Nanobody substitutions at the surface of a single-stranded DNA-binding protein

The nanobody covers several β-strands and adjoining loops of its target, a single-stranded DNA-binding protein from unclassified Bacteroidota. On this surface, aromatic and aliphatic side chains lie among lysines and arginines. None of the binders has been made or assayed; all structures and outcomes are computed.

Target sequence: MEQTVNKTVNKVELTGYMGADPSVFQISKNSKKAIVRMATNENFRNKVGDWEQRTSWHNVVLWGKLAEMADAELRKGMRISVAGRLSYRKYTGKDGQERFVTEVIASEVELLKAETKVSA

Starting nanobody: QVQLVESGGGLVQAGGSLRLSCAASGITVSNSYMGWYRQAPGKERELVAGIERGSSTTYYADSVKGRFTISRDNAKNTVYLQMNSLKPEDTAVYYCAALSEEEPYRVYWGQGTQVTVSS

A model of the two together, with the target as the first chain:
Amino acid sequence: MEQTVNKTVNKVELTGYMGADPSVFQISKNSKKAIVRMATNENFRNKVGDWEQRTSWHNVVLWGKLAEMADAELRKGMRISVAGRLSYRKYTGKDGQERFVTEVIASEVELLKAETKVSA
Amino acid sequence: QVQLVESGGGLVQAGGSLRLSCAASGITVSNSYMGWYRQAPGKERELVAGIERGSSTTYYADSVKGRFTISRDNAKNTVYLQMNSLKPEDTAVYYCAALSEEEPYRVYWGQGTQVTVSS
């Protein structure tokens, strides 16, 4: 009897706006890394019935050709769609304290048209 | 408050050697991708050598392979470029650069150090 190999899923999709120009660094002749900081917004009603907005910030890591595209085409304020996976890492800060970072390792990035407001 | 300070440049005859140093403050070199870049007059800045964060994995441009060695001393928070068998075409301003893996995830550049190789 052949055993079934259990498979896990690690998928993230984000659509939102870039908060800064990408931070781009050439690692080697054929390897480029870019870090994109993007915001997503959620609207919800508070207890008194007023609309509020919550902004979440995401660190999106792009490698290779995606980093090249980011370097050439992506800029602060642009609307983008990202597909990728979650990655967790830690580092020791300059104060000696451990810091934990959640990153989205992008497999796809698409520059979207800016939203046009439509009057109701 | 982040500083990368290069030193060790100068005038050297072809065939000679120099060791460049990049002392970092405000970031931790072991948490960063570190690299040496150079820019000759009228040319684009090019990556010469790089070293990965947290490891001994290195990269070299084809034009310097076998002659240059990048290294890191985490205790001194310093990155080095040992340049051997120097050629006139190695003449350039050499820059230390870092991609910090600490927030805000920025790229930092030193001010550069001149290397001049005479025939």
């Amino acid at each position: 009897m052949e055993q079934t190999v259990n498979k896990t899923v690690n998928k993230v999709e984000l659509t939102g706006y870039m908060g800064a120009d990408p931070s781009v660094f050439q690692i080697s002749k054929n390897s480029k890394k870019a870090i994109v900081r993007m915001a997503t917004n959620e609207n919800f009603r508070n207890k008194v019935g007023d609309w509020e907005q919550r902004t979440s910030w995401h660190n999106v890591v792009l490698w290779g050709k995606l980093a090249e595209m980011a370097d050439a085409e992506l800029r602060k304020g642009m609307r983008i769609s990202v597909a990728g996976r979650l990655s967790y890492r830690k580092y020791t800060g300059k104060d000696g304290q451990e810091r934990f970072v959640t990153e989205v390792i992008a497999s796809e990035v698409e520059l979207l048209k800016a939203e046009t407001k439509v009057s109701a | 408050q982040v500083q990368l300070v290069e030193s060790g440049g100068g005038l050297v005859q072809a065939g000679g050697s120099l060791r460049l140093s990049c002392a970092a403050s405000g970031i931790t070199v072991s948490n960063s991708y570190m690299g040496w870049y150079r820019q000759a007059p009228g040319k684009e800045r090019e990556l010469v050598a790089g070293i990965e964060r947290g490891s001994s994995t290195t990269y070299y441009a084809d034009s310097v392979k076998g002659r240059f060695t990048i290294s890191r001393d985490n205790a001194k928070n310093t990155v080095y470029l040992q340049m051997n068998s120097l050629k006139p075409e190695d003449t350039a301003v050499y820059y230390c650069a870092a991609l910090s893996e600490e927030e805000p995830y920025r790229v930092y550049w030193g001010q550069g150090t001149q290397v001049t190789v005479s025939s």

Residues are numbered sequentially along each chain, not by an antibody scheme. At the start, the binder's Tyr33, Tyr37, Leu99 and Val107 gather around target Phe25, while its Asn31 and Glu102 rest against target Tyr91. Each trial modifies the baseline, the best design so far.

1. N31S shortens a CDR1 asparagine that lies against target Tyr91 and hydrogen-bonds to the backbone of target Thr92. By the model's reckoning, the variant is a weaker binder than the baseline. Its pose is uncertain, but serine may be too short to keep both contacts.

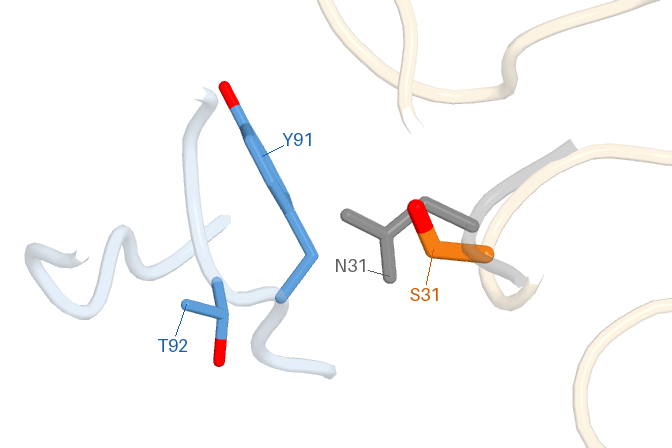
N31S laid onto the earlier design's pose near target Tyr91 and Thr92, with the old side chain gray, the new one orange and target residues blue. These views use one predicted model apiece and draw its polar contacts as dashes; the discussion ignores those that don't recur across predictions.

2. E102A trims the CDR3 glutamate resting on target Tyr91 to a methyl side chain. The variant is predicted to underperform the baseline by a wide margin. No reliable pose emerges; the loss of reach, or of negative charge near a basic surface, could be responsible.

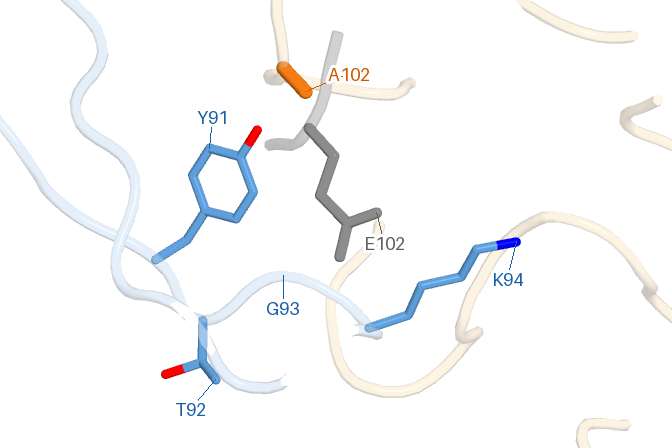
E102A beside target Tyr91, Thr92, Gly93 and Lys94.

3. T28M replaces a CDR1 threonine that only grazes target Thr92, Gly93 and Lys94. The variant shows improved predicted binding and becomes the baseline. Met28 settles against target Gly93 and Lys94, probably because its longer, flexible side chain can reach the hydrocarbon portion of the lysine.

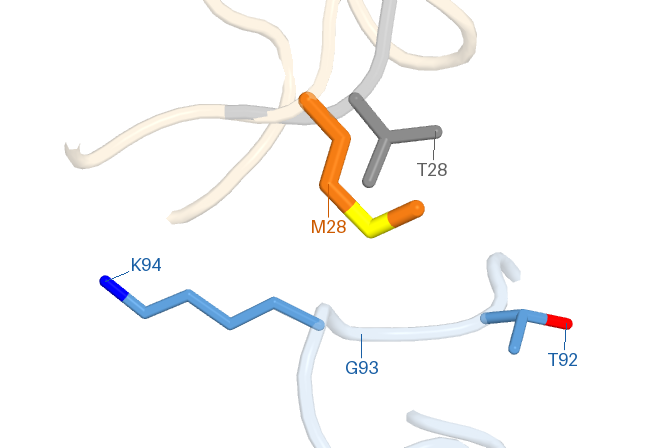
T28M beside target Thr92, Gly93 and Lys94.

4. N31E puts a longer, acidic side chain in place of the CDR1 amide that contacts target Tyr91 and Thr92. The model rates the variant a much weaker binder than the baseline. Its contacts cannot be assigned, but a carboxylate cannot donate a hydrogen bond, which may be what the target backbone requires.

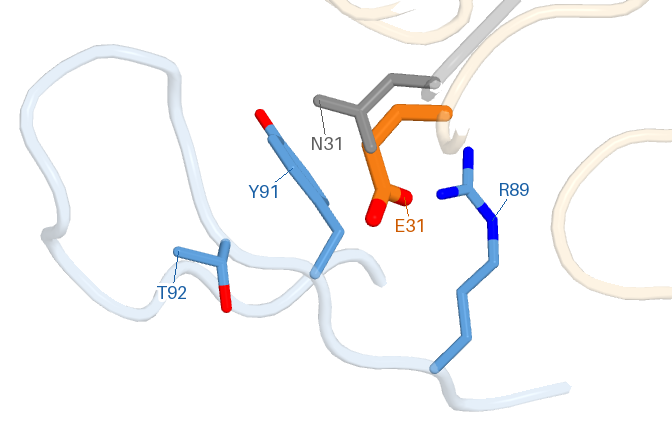
N31E near target Arg89, Tyr91 and Thr92.

5. V107W enlarges a CDR3 valine that sits against target Ser23 and Phe25. In the prediction, the variant falls far short of the baseline. It has no dependable pose, and the indole may simply be too large for a space that accommodates valine.

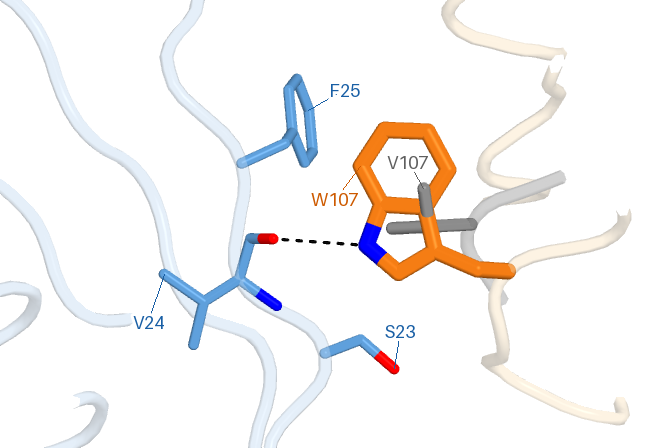
V107W with target Ser23, Val24 and Phe25.

6. N31Q keeps the CDR1 amide that meets target Tyr91 and Thr92 but extends it by one methylene. The variant shows sharply reduced predicted binding. Although its placement is unresolved, the result suggests that an amide is useful here only at the length asparagine provides.

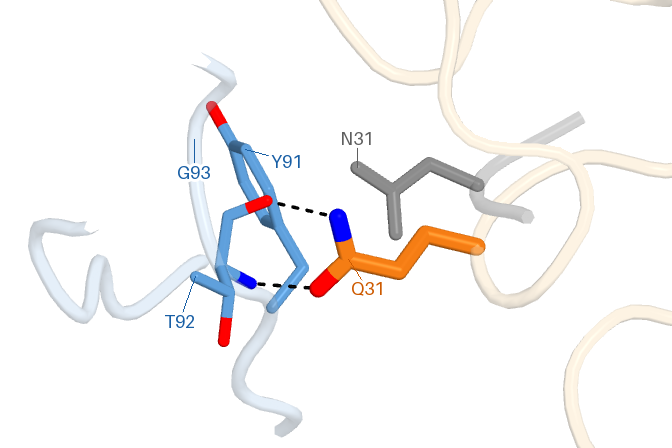
N31Q near target Tyr91, Thr92 and Gly93.

7. A98D introduces an acid at the base of CDR3, where alanine lightly brushes target Phe25. The variant is computed to bind much more weakly than the baseline. The model cannot place it reliably; one plausible cost is stripping water from a charge near a nonpolar patch.

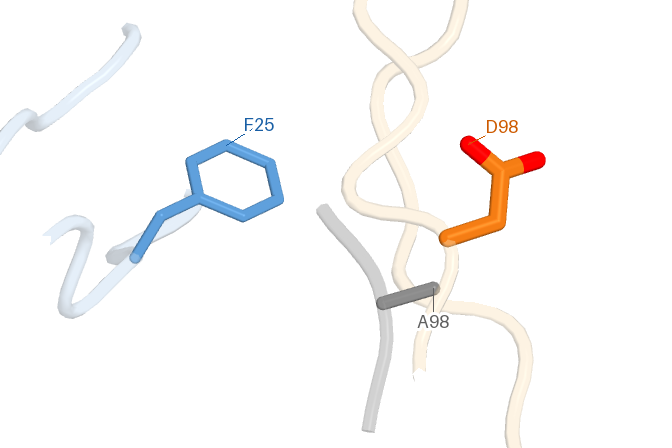
A98D beside target Phe25.

8. E101V removes a CDR3 glutamate that forms salt bridges with target Lys33 and Arg89, and that also leans on the arginine and hydrogen-bonds to it through the binder backbone. The variant is predicted to perform like the baseline and is not kept. Val101 lies against target Tyr91, while binder Tyr33 and Arg53 gain hydrogen bonds to the target backbone at Ile27 and Lys90, respectively. These gains may offset the lost salt bridges.

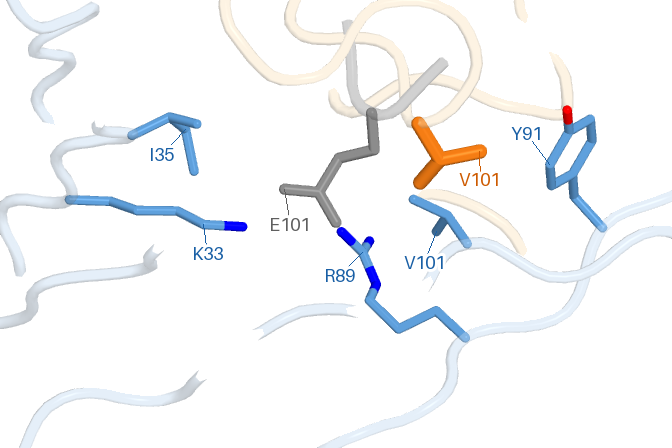
E101V among target Lys33, Ile35, Arg89 and Tyr91.

9. N31Y places an aromatic ring at the CDR1 position that touches target Tyr91 and bonds to the Thr92 backbone. The variant shows greatly reduced binding in the model. No trustworthy pose results, and the outcome again suggests a site fitted to asparagine's size and hydrogen-bonding geometry.

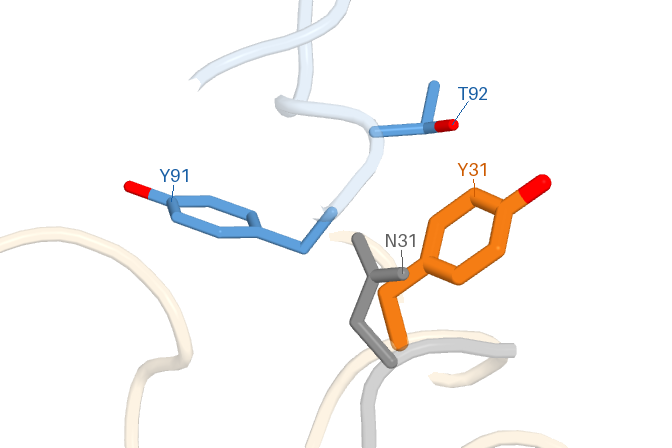
N31Y beside target Tyr91 and Thr92.

10. E102L+E103L makes two CDR3 acids nonpolar: the first rests on target Tyr91, and the second skims target Arg37, Asn59 and Tyr91. The variant is expected to underperform the baseline severely. Its contacts are uncertain. Removing two negative charges beside a basic surface may be costly, though this trial cannot apportion the loss.

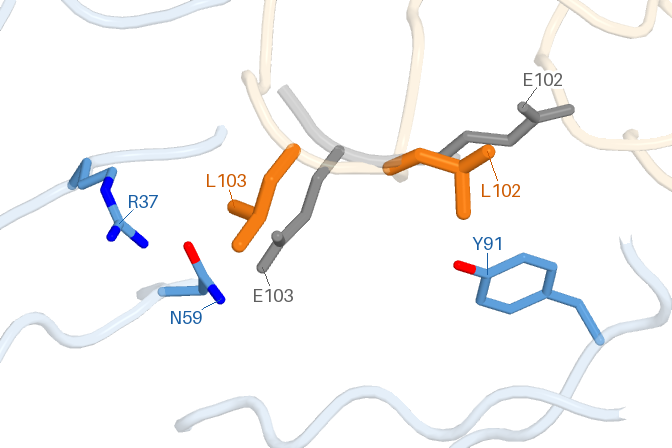
E102L+E103L with target Arg37, Asn59 and Tyr91.

11. E103D shortens the CDR3 acid in marginal contact with target Arg37, Asn59 and Tyr91. The variant is predicted to trail the baseline. There is no secure pose to inspect, but with the charge preserved, the loss suggests that glutamate's reach matters.

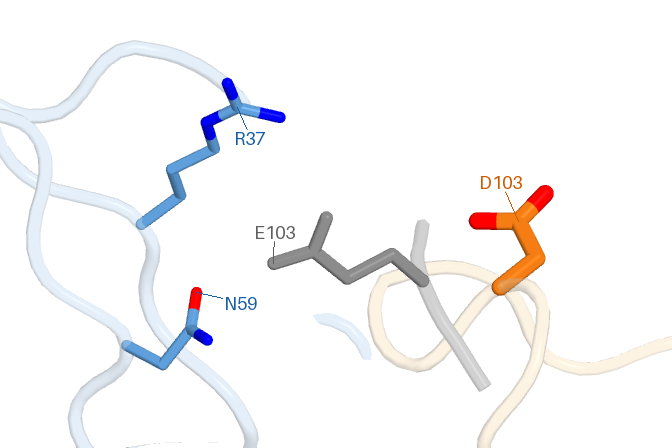
E103D near target Arg37 and Asn59.

12. G26E+A98I alters a CDR1 glycine that grazes target Lys94 and the CDR3 alanine at the edge of target Phe25. The variant shows essentially unchanged predicted binding, so the baseline stands. Both contacts remain marginal, which may explain the neutral result, although binder Tyr105 gains a hydrogen bond to target Glu103.

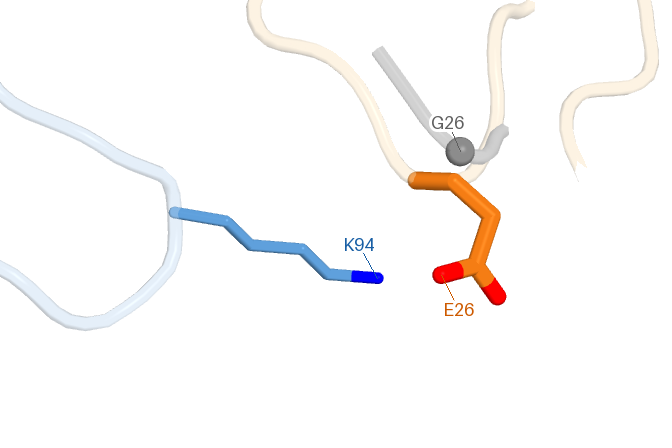
G26E beside target Lys94.

13. E101S substitutes a small polar residue for the CDR3 glutamate paired with target Lys33 and Arg89. By the model's estimate, the variant is a far weaker binder than the baseline. Its pose is undetermined. Since valine is tolerated here, serine probably gives up the salt bridges without supplying nonpolar contact in return.

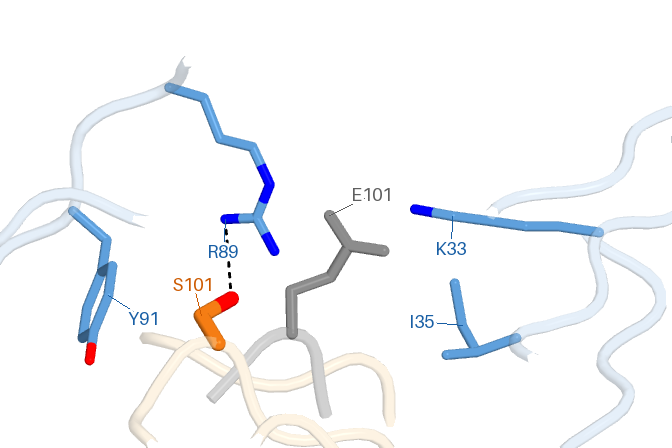
E101S among target Lys33, Ile35, Arg89 and Tyr91.

14. Y33H puts a smaller ring at a CDR1 position lying against target Phe25 and Ile27. The variant is predicted to outperform the baseline by a large margin and replaces it. His33 keeps both contacts and adds a hydrogen bond to target Lys33, plausibly because a neutral imidazole can accept one while still lying against nonpolar neighbors. Binder Leu47 and Glu52 also gain contacts with target Gln26 and Ile27, respectively, suggesting a closer fit.

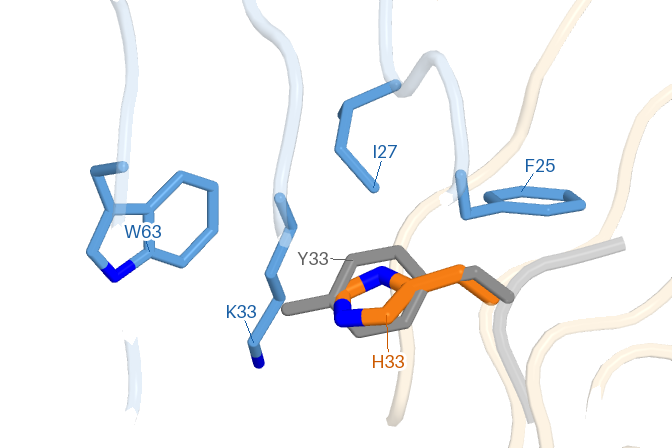
Y33H with target Phe25, Ile27, Lys33 and Trp63.

15. E102F sets an aromatic ring where the CDR3 glutamate meets target Tyr91. The variant shows much lower computed binding. Phe102 retains that contact, but hydrogen bonds from binder Glu103 to target Asn59 and from binder Tyr105 to target Arg89 disappear. Contact with the tyrosine thus seems insufficient; glutamate may also contribute charge or support the loop's shape.

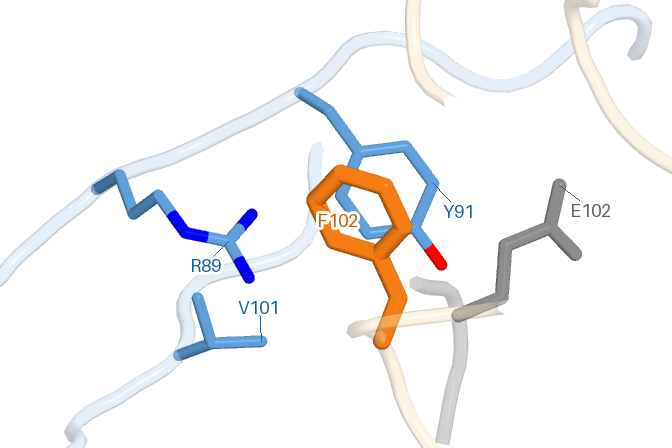
E102F near target Arg89, Tyr91 and Val101.

16. G35S+L99H changes a CDR1 glycine that brushes target Phe25 and a CDR3 leucine seated on target Phe25 and Lys33. The model judges the variant a much weaker binder than the baseline. Ser35 stays peripheral, while His99 contacts target Phe25 and Ile27 and hydrogen-bonds to Lys33. However, the pose shifts, separating binder Met28 from target Lys94 and binder Asn31 from target Tyr91 and Thr92. Those losses probably outweigh the gains, and either substitution could be the cause.

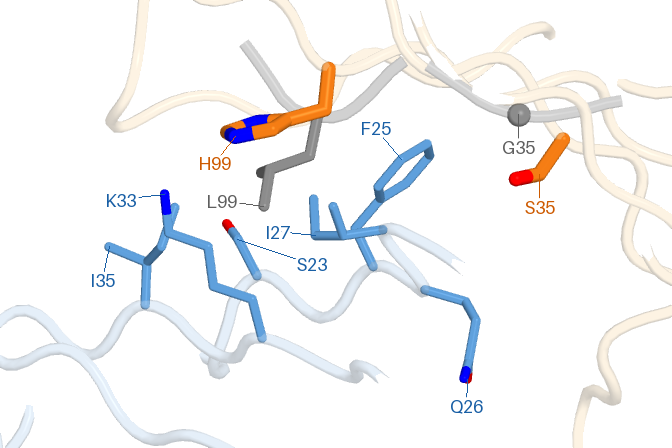
G35S+L99H among target Phe25, Gln26, Ile27 and Lys33.

17. A97F adds a ring to a CDR3 alanine already touching target Phe25. The variant is predicted to perform far below the baseline. Phe97 keeps that contact, but binder Val107 loses it, and binder Leu47 and Leu99 part from target Ser28 and Lys33, respectively. The added bulk likely props the surfaces apart.

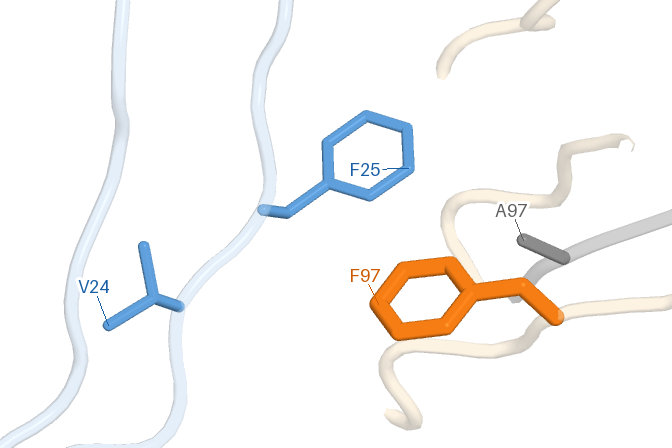
A97F beside target Val24 and Phe25.

18. E52L+T57S changes two CDR2 residues, a glutamate against target Ile27 and a threonine with no consistent target contact. The variant shows stronger predicted binding, and both substitutions are retained. Leu52 lies on target Ile27, Ser57 still has no regular partner, and binder Tyr59 gains a hydrogen bond to the backbone of target Lys29. Leucine plausibly suits the nonpolar isoleucine better than an acid does, but neither substitution is assessed alone.

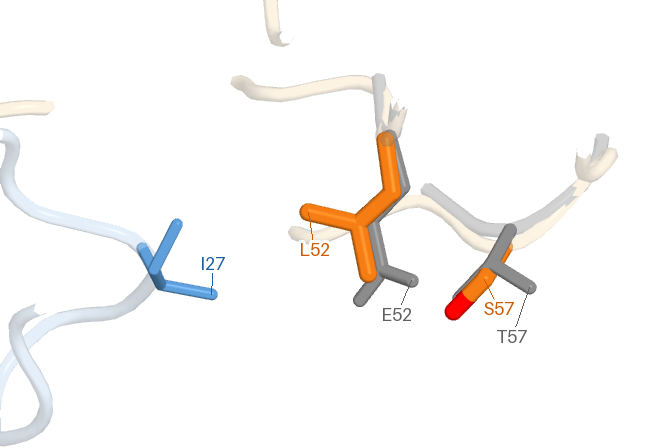
E52L+T57S with target Ile27.

19. L99D+E103H replaces the CDR3 leucine on target Phe25 and the CDR3 glutamate that now forms a salt bridge with target Arg37 and a hydrogen bond with Asn59. As modelled, the variant is a far weaker binder than the baseline. His103 makes no lasting contact. Asp99 still touches target Phe25 and pairs with target Lys33, but that lysine loses its bonds to binder His33 and Glu101. The new salt bridge appears to displace existing interactions, though the two substitutions' effects cannot be separated.

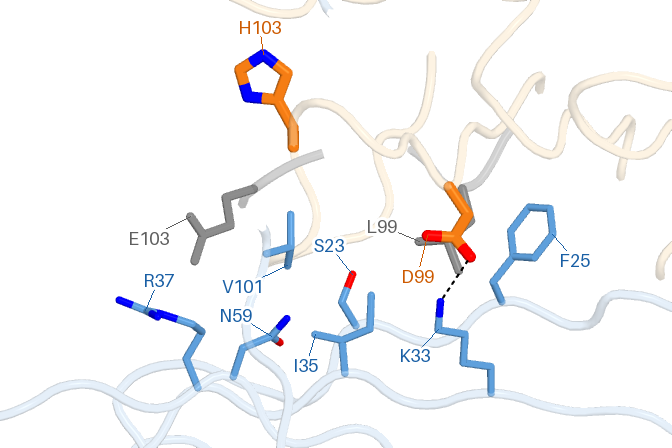
L99D+E103H among target Phe25, Lys33, Arg37 and Asn59.

The best design is that of trial 18, which carries T28M+Y33H+E52L+T57S. It is predicted to bind far better than the starting nanobody, and its interface is modelled with confidence.

Final nanobody: QVQLVESGGGLVQAGGSLRLSCAASGIMVSNSHMGWYRQAPGKERELVAGILRGSSSTYYADSVKGRFTISRDNAKNTVYLQMNSLKPEDTAVYYCAALSEEEPYRVYWGQGTQVTVSS

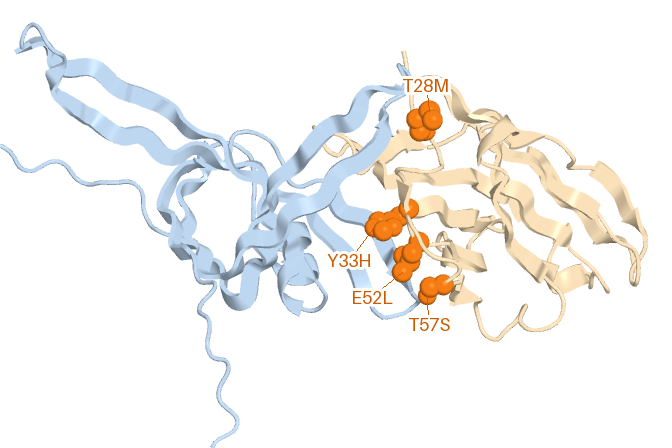
The final complex, with the target pale blue, the binder pale orange and side chains that differ from the start as orange spheres.

The predictions favor a close, uncrowded fit around target Phe25 and Ile27. The binder supplies this with a small Ala97, aliphatic Leu99 and Val107, probably Leu52, and a histidine at 33 that also hydrogen-bonds to target Lys33. Along the target stretch from Tyr91 to Lys94, they favor methionine's reach at binder position 28, and asparagine at 31 over every alternative tried.

They also favor an acidic CDR3, with binder Glu101 paired to target Lys33, binder Glu102 on target Tyr91 and a full-length binder Glu103 reaching target Arg37 and Asn59. Among the replacements tried for these three, only valine at 101 is tolerated. The changes to avoid in the binder, by these predictions, are large rings at 97 or 107, an acid at 98 and possibly 99, and removal of the CDR3 glutamates without compensating contacts.